Mutational analysis of a minibinder designed against a RinA family regulator

The target was a RinA family phage transcriptional regulator from Leuconostoc fallax, or possibly a single domain of that protein.

Target sequence: MADKIDAVLRDYFTGALDLKIIQRKRELDSVGSTDENVGGGRAQNKHTRPLDDMLIRYESDYELQALFRQRRIMKEWLSSGVCDKETNEILKLHYGKKYTWDKISNELFIGRNTAIRKRNWFKRVLAVQM

Starting binder, 88 residues: MDEEEKEDIEEFVEELEKLLKAVKERIESMSDSEILAILAAIFQIVGAMLDDDEDDEIYEAKEEAGVEFYKKVMELLDEKRKKKGKKQ

In silico complex, binder last:
């Protein structure tokens, strides 16, 4: 399937991955807000859950942790120079700017097949880590 | 796929096996940051070994071998991490 890895790469290069993380945190914060209404006895106007309770909720949420892992792996590979510059640029143009393979080939002065194969190799290695 | 093409794939696999041996020999003394750097170096080395001009069938066989090699490296890392974080 085209699949989970393509979606993660698009999310990273378009900024959507950070937005998904923010949205999931808000969803988890809403669970905490609901708990304030069941406090019983006297209402706690400034009911604050200890920071530790919030962090435990985040750390135990499988979906949020998967998003954090995705972002960490992307930054390590694409921001720290781990991925070669040519592959990195191919990925930026393809997933971030949504260029066709012909346009990438012309922009980077590489064969069209070369660009596709370099993207595919990165995808295969990324899939092993995720 | 003819005999020459099969030999080419076998030579590629042999080079990957040499890389795996080198990783096995060093992995126990590596820190976590060194391990990430080695994974990156392996990505670039194996990527450079893949010939962009080859027919799809041969390229895909080599790519698959590269993925299987990478999986073996990740298994070594998982075993190391289990020993570290371990058996409680």
């Amino acid at each position: 399937m085209a699949d989970k890895i393509d979606a993660v790469l698009r999310d990273y290069f378009t900024g959507a991955l950070d937005l998904k993380i923010i949205q999931r945190k808000r969803e988890l914060d809403s669970v905490g807000s609901t708990d304030e209404n069941v406090g019983g006895g006297r209402a706690q106007n400034k009911h604050t859950r200890p920071l530790d309770d919030m962090l435990i909720r985040y750390e135990s949420d499988y979906e949020l942790q998967a998003l954090f892992r995705q972002r960490r792996i992307m930054k390590e590979w694409l921001s720290s120079g781990v991925c070669d510059k040519e592959t990195n640029e191919i990925l930026k143009l393809h997933y971030g700017k949504k260029y066709t393979w012909d346009k990438i080939s012309n922009e980077l002065f590489i064969g069209r097949n070369t660009a596709i194969r370099k993207r595919n190799w990165f995808k295969r290695v990324l899939a092993v880590q995720m | 796929m003819d005999e020459e093409e099969k030999e080419d794939i076998e030579e590629f696999v042999e080079e990957l096996e040499k890389l795996l041996k080198a990783v096995k020999e060093r992995i126990e003394s590596m820190s976590d940051s060194e391990i990430l750097a080695i994974l990156a170096a392996i990505f670039q080395i194996v990527g450079a070994m893949l010939d962009d001009d080859e027919d799809d069938e041969i390229y895909e066989a080599k790519e698959e071998a590269g993925v299987e090699f990478y999986k073996k490296v990740m298994e070594l890392l998982d075993e190391k991490r289990k020993k570290k974080g371990k058996k409680q």

The site comprised a helical surface of the target running from T114 to Q129, together with nearby E76 and W77 and the loop from G81 to D84. The binder faced it with its second and third helices and the loop between them. All structures and effects on binding were predicted computationally, and none was measured. Each variant was built on the best design so far and compared with it.

1. The first variant combined A40→S, D51→V and M74→F. In the starting binder, A40 rested against target V82, D51 grazed target R117, and M74 lay on target V128. The model indicated that this variant should bind more tightly than the starting design. S40 added a hydrogen bond to the backbone of target V82, the backbone of V51 bonded to target R117 as that of binder D52 let go, and F74 reached target Q129 as well as V128. Anchoring the target loop and covering more surface may both have helped, but the contributions were not separated. All three mutations were carried forward.

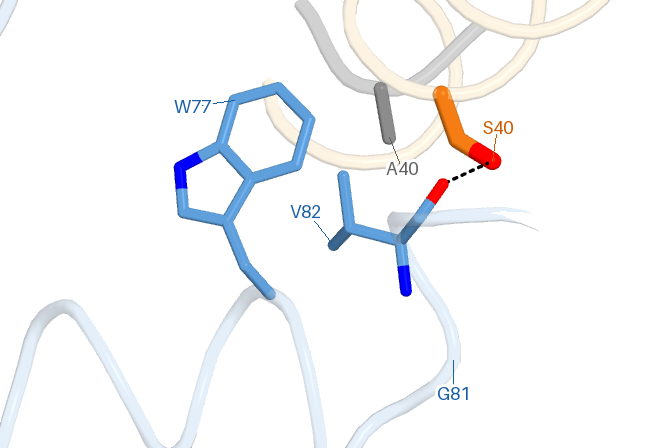
A40→S beside target W77, G81 and V82, with the old side chain in gray, the new one in orange and target residues in blue. Each close-up shows one of several predicted models, with close polar atoms joined by dashes; the description keeps to bonds found in a majority of the models.

2. Y70→F removed the hydroxyl from a binder ring that lay against target W121 and V125. This variant was predicted to be a stronger binder than the best design so far. F70 touched the same residues, so the contacts alone did not explain the gain. Possibly the hydroxyl had been costly to bury in such nonpolar surroundings. The mutation was kept.

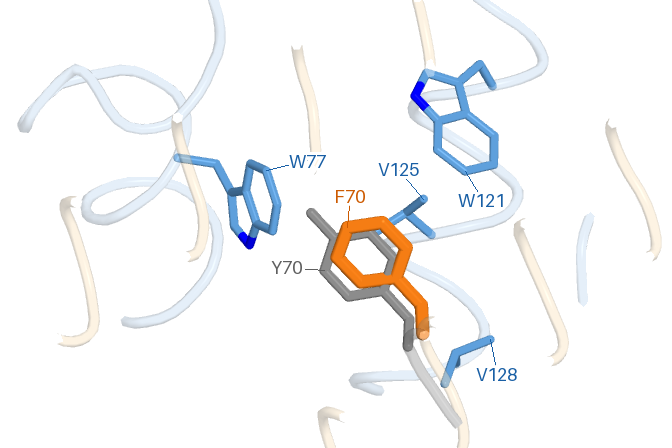
Y70→F with target W77, W121, V125 and V128.

3. L36→I, G47→L and F70→L were introduced together. Binder L36 had contacted target E76 and V82, G47 had only skimmed target W121, and F70 had covered target W121 and V125. With these mutations, the binder was expected to bind far less readily. I36 barely reached target S80 and V82, L47 pressed against target K118 and W121, and L70 retained the partners of F70. Looser packing at 36, crowding at 47 or loss of the ring at 70 could each have been responsible. None was retained.

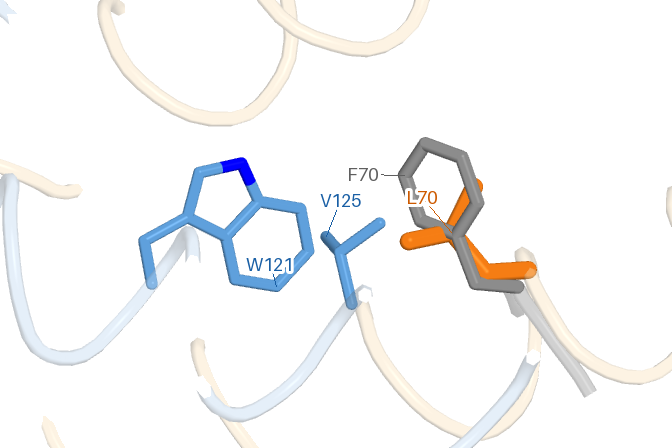
F70→L with target W121 and V125.

4. F43→N replaced a binder ring nestled among target W77, C83, W121, F122 and V125. The predicted effect was to weaken binding greatly. N43 touched target W77 and hydrogen-bonded to W121, but lost the rest of the pocket. A short polar side chain probably left this hydrophobic hollow underfilled, at a cost the hydrogen bond could not repay. F43 was restored.

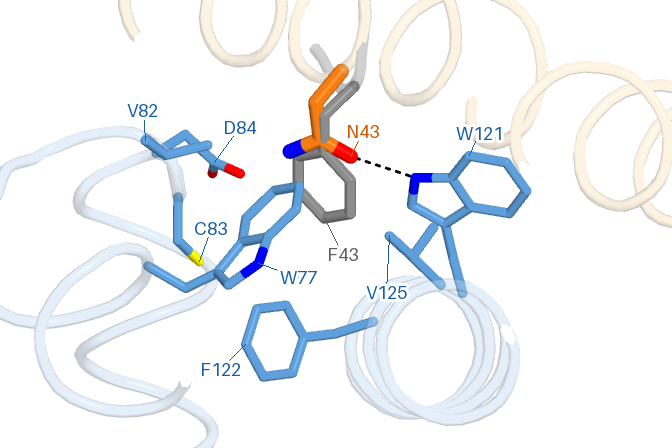
F43→N with target W77, V82, C83, D84, W121, F122 and V125.

5. G47→A added a methyl group where the binder just brushed target W121. Modelled recognition of the target was about equal to that of the best design so far. A47 made equally little contact, suggesting that there was room for a methyl group but little for it to gain. G47 was retained.

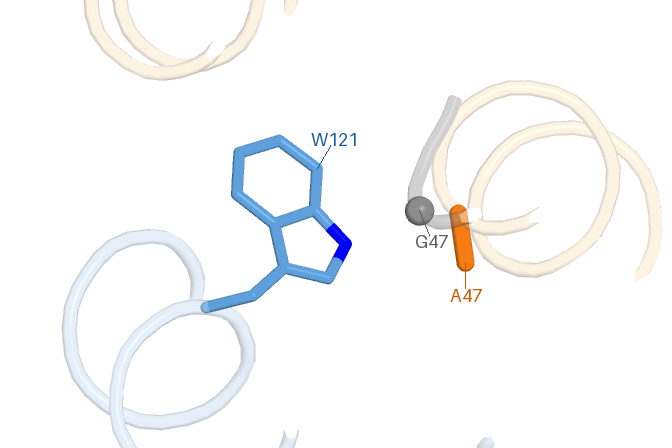
G47→A beside target W121.

6. Q44→N and L50→I altered binder residues that lay against target D84 and W121, respectively. Predicted engagement with the target remained steady. The shorter N44 hardly reached target D84, while I50 still met W121. The D84 contact therefore seemed dispensable, and either branched hydrophobic residue appeared adequate at 50. Neither mutation was adopted.

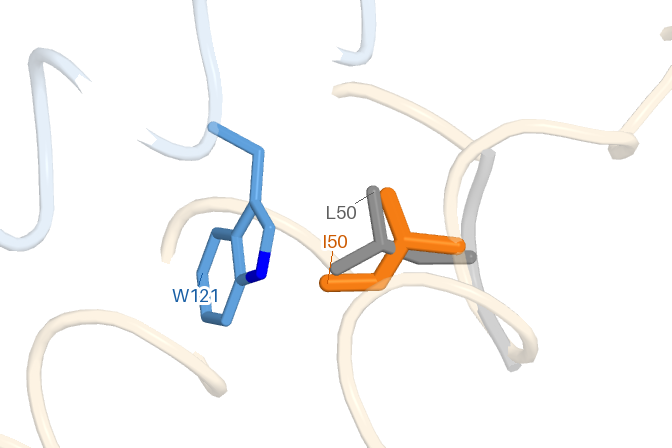
L50→I beside target W121.

7. L36→K placed a positive charge where the binder's leucine had touched target E76 and V82. By the model, this variant should bind about as well as the best design so far. K36 stayed against target V82 but formed no salt bridge with E76. Its aliphatic stem probably stood in for the leucine. L36 was retained.

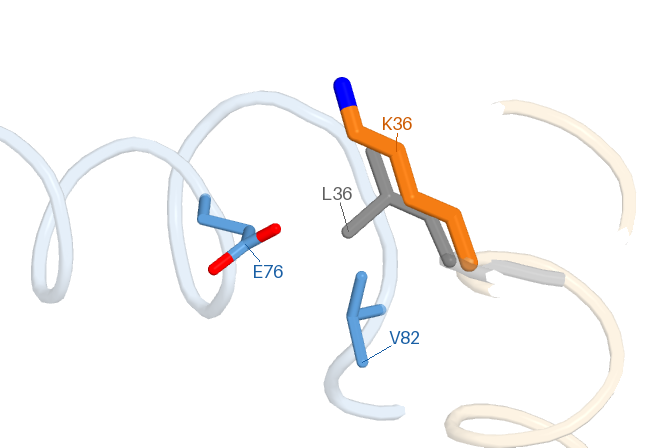
L36→K with target E76 and V82.

8. D56→N, F70→M and F74→V were combined. Binder D56 had formed a salt bridge with target R117, F70 had met target W121 and V125, and F74 had spanned target V125, V128 and Q129. The variant was predicted to be a weaker binder than the best design so far. Neutral N56 scarcely contacted target R117, M70 kept the partners of F70, and V74 no longer reached target V125. The lost charge pair and the reduced aromatic coverage were both plausible causes. The set was discarded.

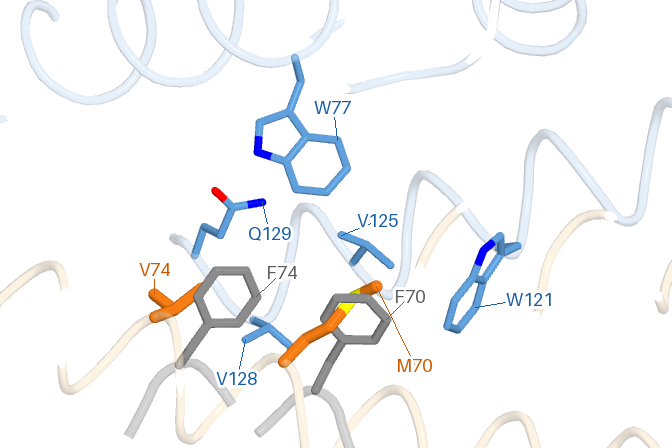
F74→V and F70→M with target W77, W121, V125, V128 and Q129.

9. V67→E put an acidic residue at a binder position that rested against target R124. The binder was expected to bind much as before. E67 formed a salt bridge with target R124 and touched V128, but binder E64 lost its own bridge to R124. One ion pair had apparently been traded for another, and V67 was kept.

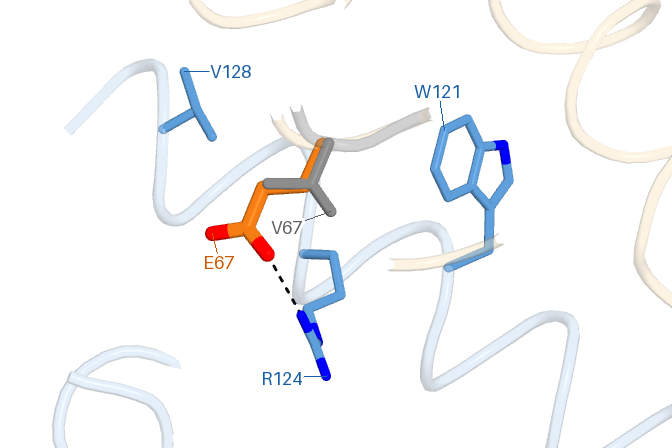
V67→E with target W121, R124 and V128.

10. F43→Q again replaced the binder ring lying among target W77, C83, W121, F122 and V125. The predicted effect was to leave binding essentially as it was. Q43 contacted target W77, W121 and V125, though not C83 or F122, and binder Q44 gained a hydrogen bond to the backbone of target V82. One methylene longer than asparagine, glutamine may have filled enough of the pocket, suggesting that reach mattered more than aromaticity itself. F43 remained in place.

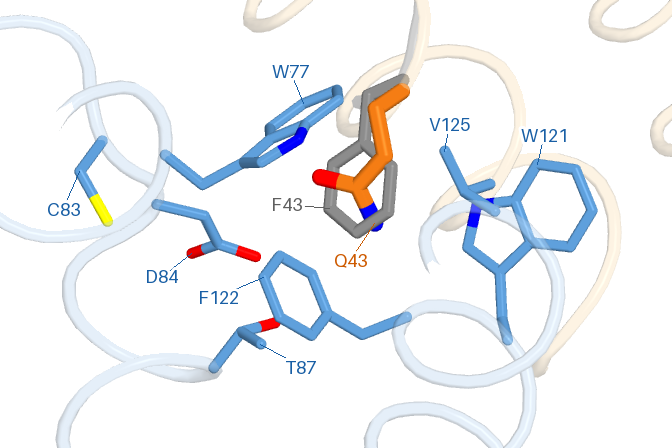
F43→Q with target W77, C83, D84, T87, W121, F122 and V125.

11. The next variant carried D2→S, Q44→N and E64→D. Binder D2 had no persistent target contact, Q44 lay against target D84, and E64 paired with target R124. Computed recognition of the target roughly matched that of the best design so far. S2 stayed clear of the target, N44 lightly touched target V82 and D84, and D64 preserved the salt bridge. Charge seemed to matter more than length at 64. None of the mutations was carried forward.

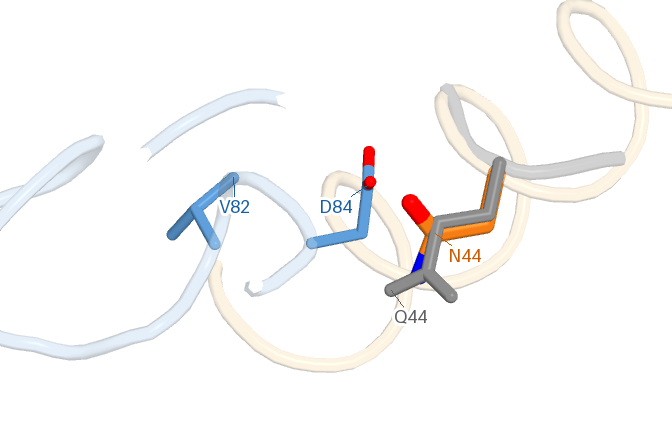
Q44→N with target V82 and D84.

12. I35→V was paired with F43→Y. Binder I35 made no lasting contact with the target, whereas F43 occupied the pocket of target W77, C83, W121, F122 and V125. Engagement with the target was predicted to intensify. Y43 kept all these partners, although its backbone hydrogen bond to target W121 disappeared. Binder L39 now met target W77 and V82, and binder Y59 hydrogen-bonded to the backbone of target R117. The helices may have settled more snugly, but V35, despite remaining off the interface, could have contributed indirectly. Both mutations were kept.

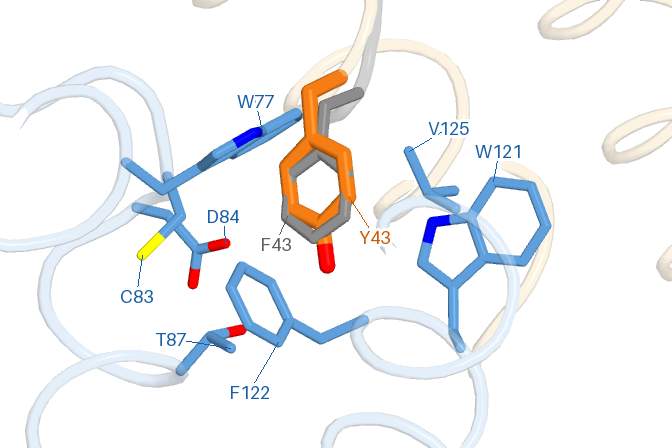
F43→Y with target W77, C83, D84, T87, W121, F122 and V125.

13. E54→D, Y59→W and E64→D were made together. Binder E54 had grazed target R117, Y59 had lain along R117 and bonded to its backbone, and E64 had paired with target R124. According to the model, this variant should bind far less tightly than the best design so far. The pose shifted, with binder L39 leaving target W77 and V82 and binder S40 losing its bond to the backbone of target G81. D54 had no stable contact, W59 touched target R117 without the hydrogen bond, and D64 kept its salt bridge. Since E64→D had been tolerated earlier, the bulkier W59 was a likely cause, although D54 could not be excluded. The set was dropped.

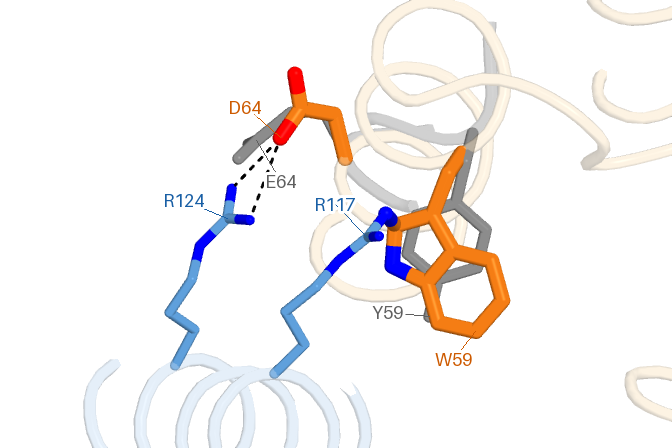
Y59→W and E64→D with target R117 and R124, the old binder laid onto the new pose.

14. D55→N neutralized a binder loop residue in marginal contact with target R117. In predicted binding, the variant was no different from the best design so far. N55 remained peripheral, so its charge probably mattered little. Binder Y59 lost its hydrogen bond to the backbone of target R117, which suggested that this bond alone was not essential. D55 was retained.

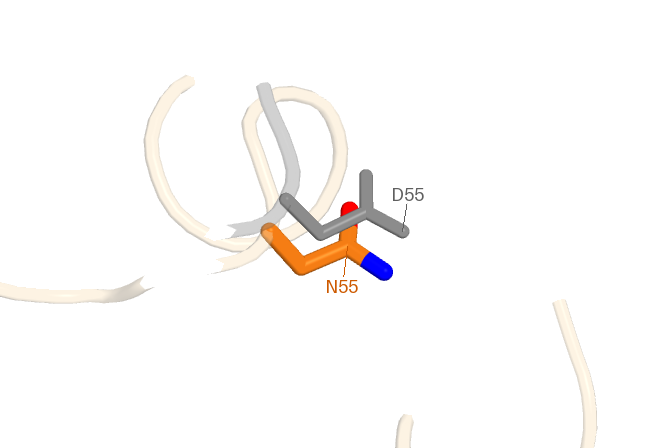
D55→N, with no target residue close enough to be drawn.

15. V46→L, D56→Y and V67→D changed binder residues that had, respectively, touched target W121, formed a salt bridge with target R117 and rested against target R124. The binder was then expected to bind far less readily. The model could not place it reliably, so no new contacts could be assigned. Crowding beside target W121, loss of the ion pair with R117, and aspartate's poor fit to a helix were all possible explanations. None of the mutations was kept.

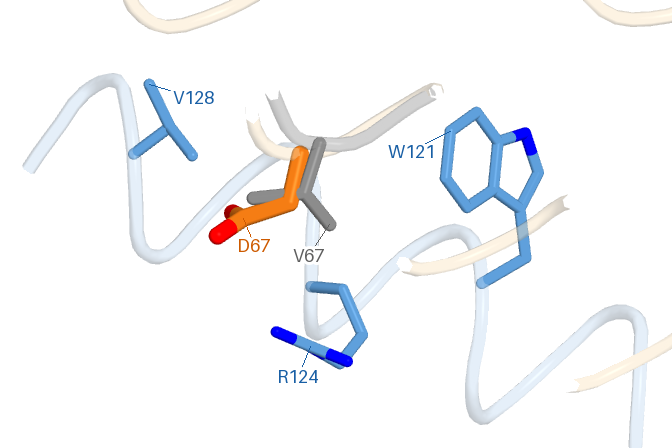
V67→D with target W121, R124 and V128, the variant laid onto the earlier design's pose.

16. Y43→A removed the binder ring from the pocket of target W77, C83, W121, F122 and V125. The computed effect was to weaken binding sharply. A43 made only glancing contact with target W77, V82 and W121, and binder L39 lost touch with target V82. As with asparagine, the side chain was probably too short to fill the hollow. Y43 was restored.

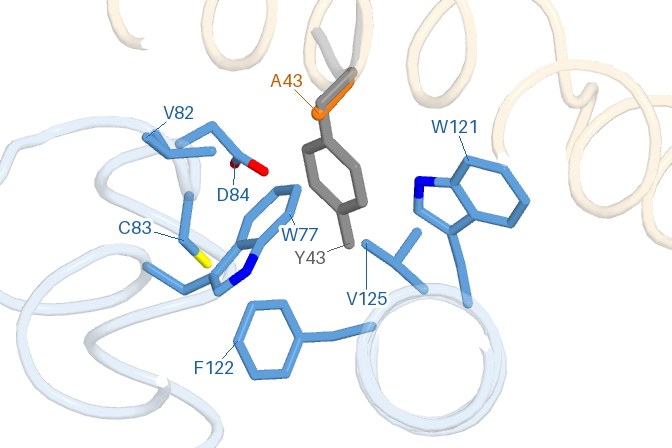
Y43→A with target W77, V82, C83, D84, W121, F122 and V125.

17. L36→Y enlarged a binder residue that contacted target E76 and V82. Predicted recognition of the target was poorer than in the best design so far. Y36 lay against target E76 and hydrogen-bonded to it, but gave up V82. Because lysine had preserved the V82 contact and been tolerated, that nonpolar packing seemed worth more than the new bond. L36 was kept.

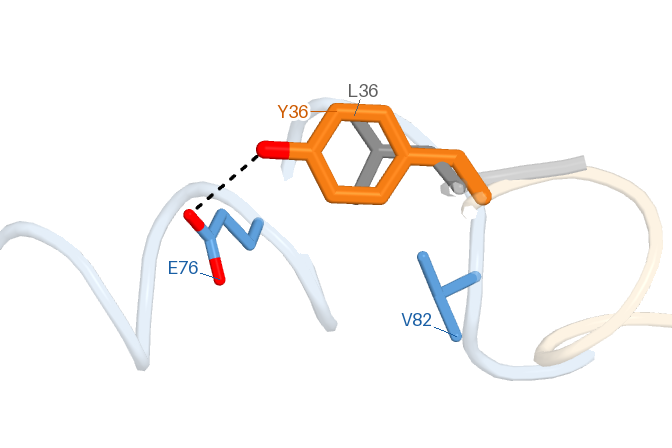
L36→Y with target E76 and V82.

18. Y43→F, L50→E and Y59→V were combined. Binder Y43 had filled the pocket between target W77 and W121, L50 had lain on target W121, and Y59 had both packed against and bonded to target R117. Modelled engagement with the target faded steeply. F43 still filled the pocket, but E50 made no stable contact and V59 hardly reached target R117. Binder L39 and S40 also lost contacts around the target loop. Phenylalanine had served at 43 before, so the charge at 50 and the shortened side chain at 59 were the likelier causes. The set was discarded.

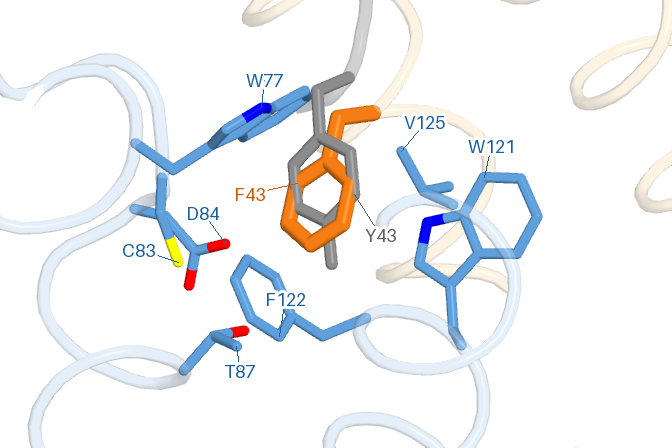
Y43→F with target W77, C83, D84, T87, W121, F122 and V125.

The best design overall was variant 12, which carried I35→V, A40→S, F43→Y, D51→V, Y70→F and M74→F. It was predicted to bind far better than the starting design, and its interface was modelled with confidence.

Final binder sequence: MDEEEKEDIEEFVEELEKLLKAVKERIESMSDSEVLAILSAIYQIVGAMLVDDEDDEIYEAKEEAGVEFFKKVFELLDEKRKKKGKKQ

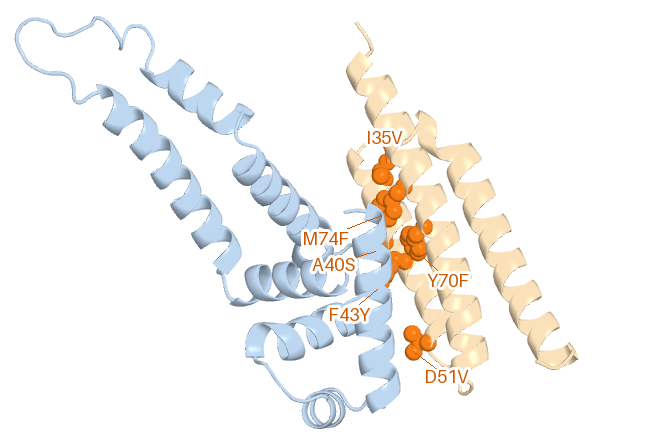
The final complex, with the target in pale blue, the binder in pale orange and side chains that differ from the start as orange spheres.

Taken together, the predictions favored a side chain at binder position 43 long enough to reach into the pocket of target W77, C83, W121, F122 and V125. Tyrosine or phenylalanine served, and glutamine was tolerated. Around it, they favored nonpolar cover for target W121 from binder positions 46, 50 and 70, with phenylalanine preferred to tyrosine at 70. Binder F74 over target V128 and Q129, V51 against target T114 and K118, and S40 bonded to the backbone of target G81 and V82 belonged to the best design, although they were adopted only as a group. Binder L36 and L39 supplied aliphatic contact with target V82.

At the polar edge, the favored arrangement paired target R117 with binder D56 and Y59, and target R124 with acids at binder positions 63 and 64; a further acid at 67 added nothing. The predictions argued against alanine or asparagine at binder position 43 and tyrosine at 36. Less certainly, because these mutations came in combinations, they also disfavored bulk at 47, an acid at 50, loss of the charge at 56, replacement of Y59, and loss of the rings at 70 and 74.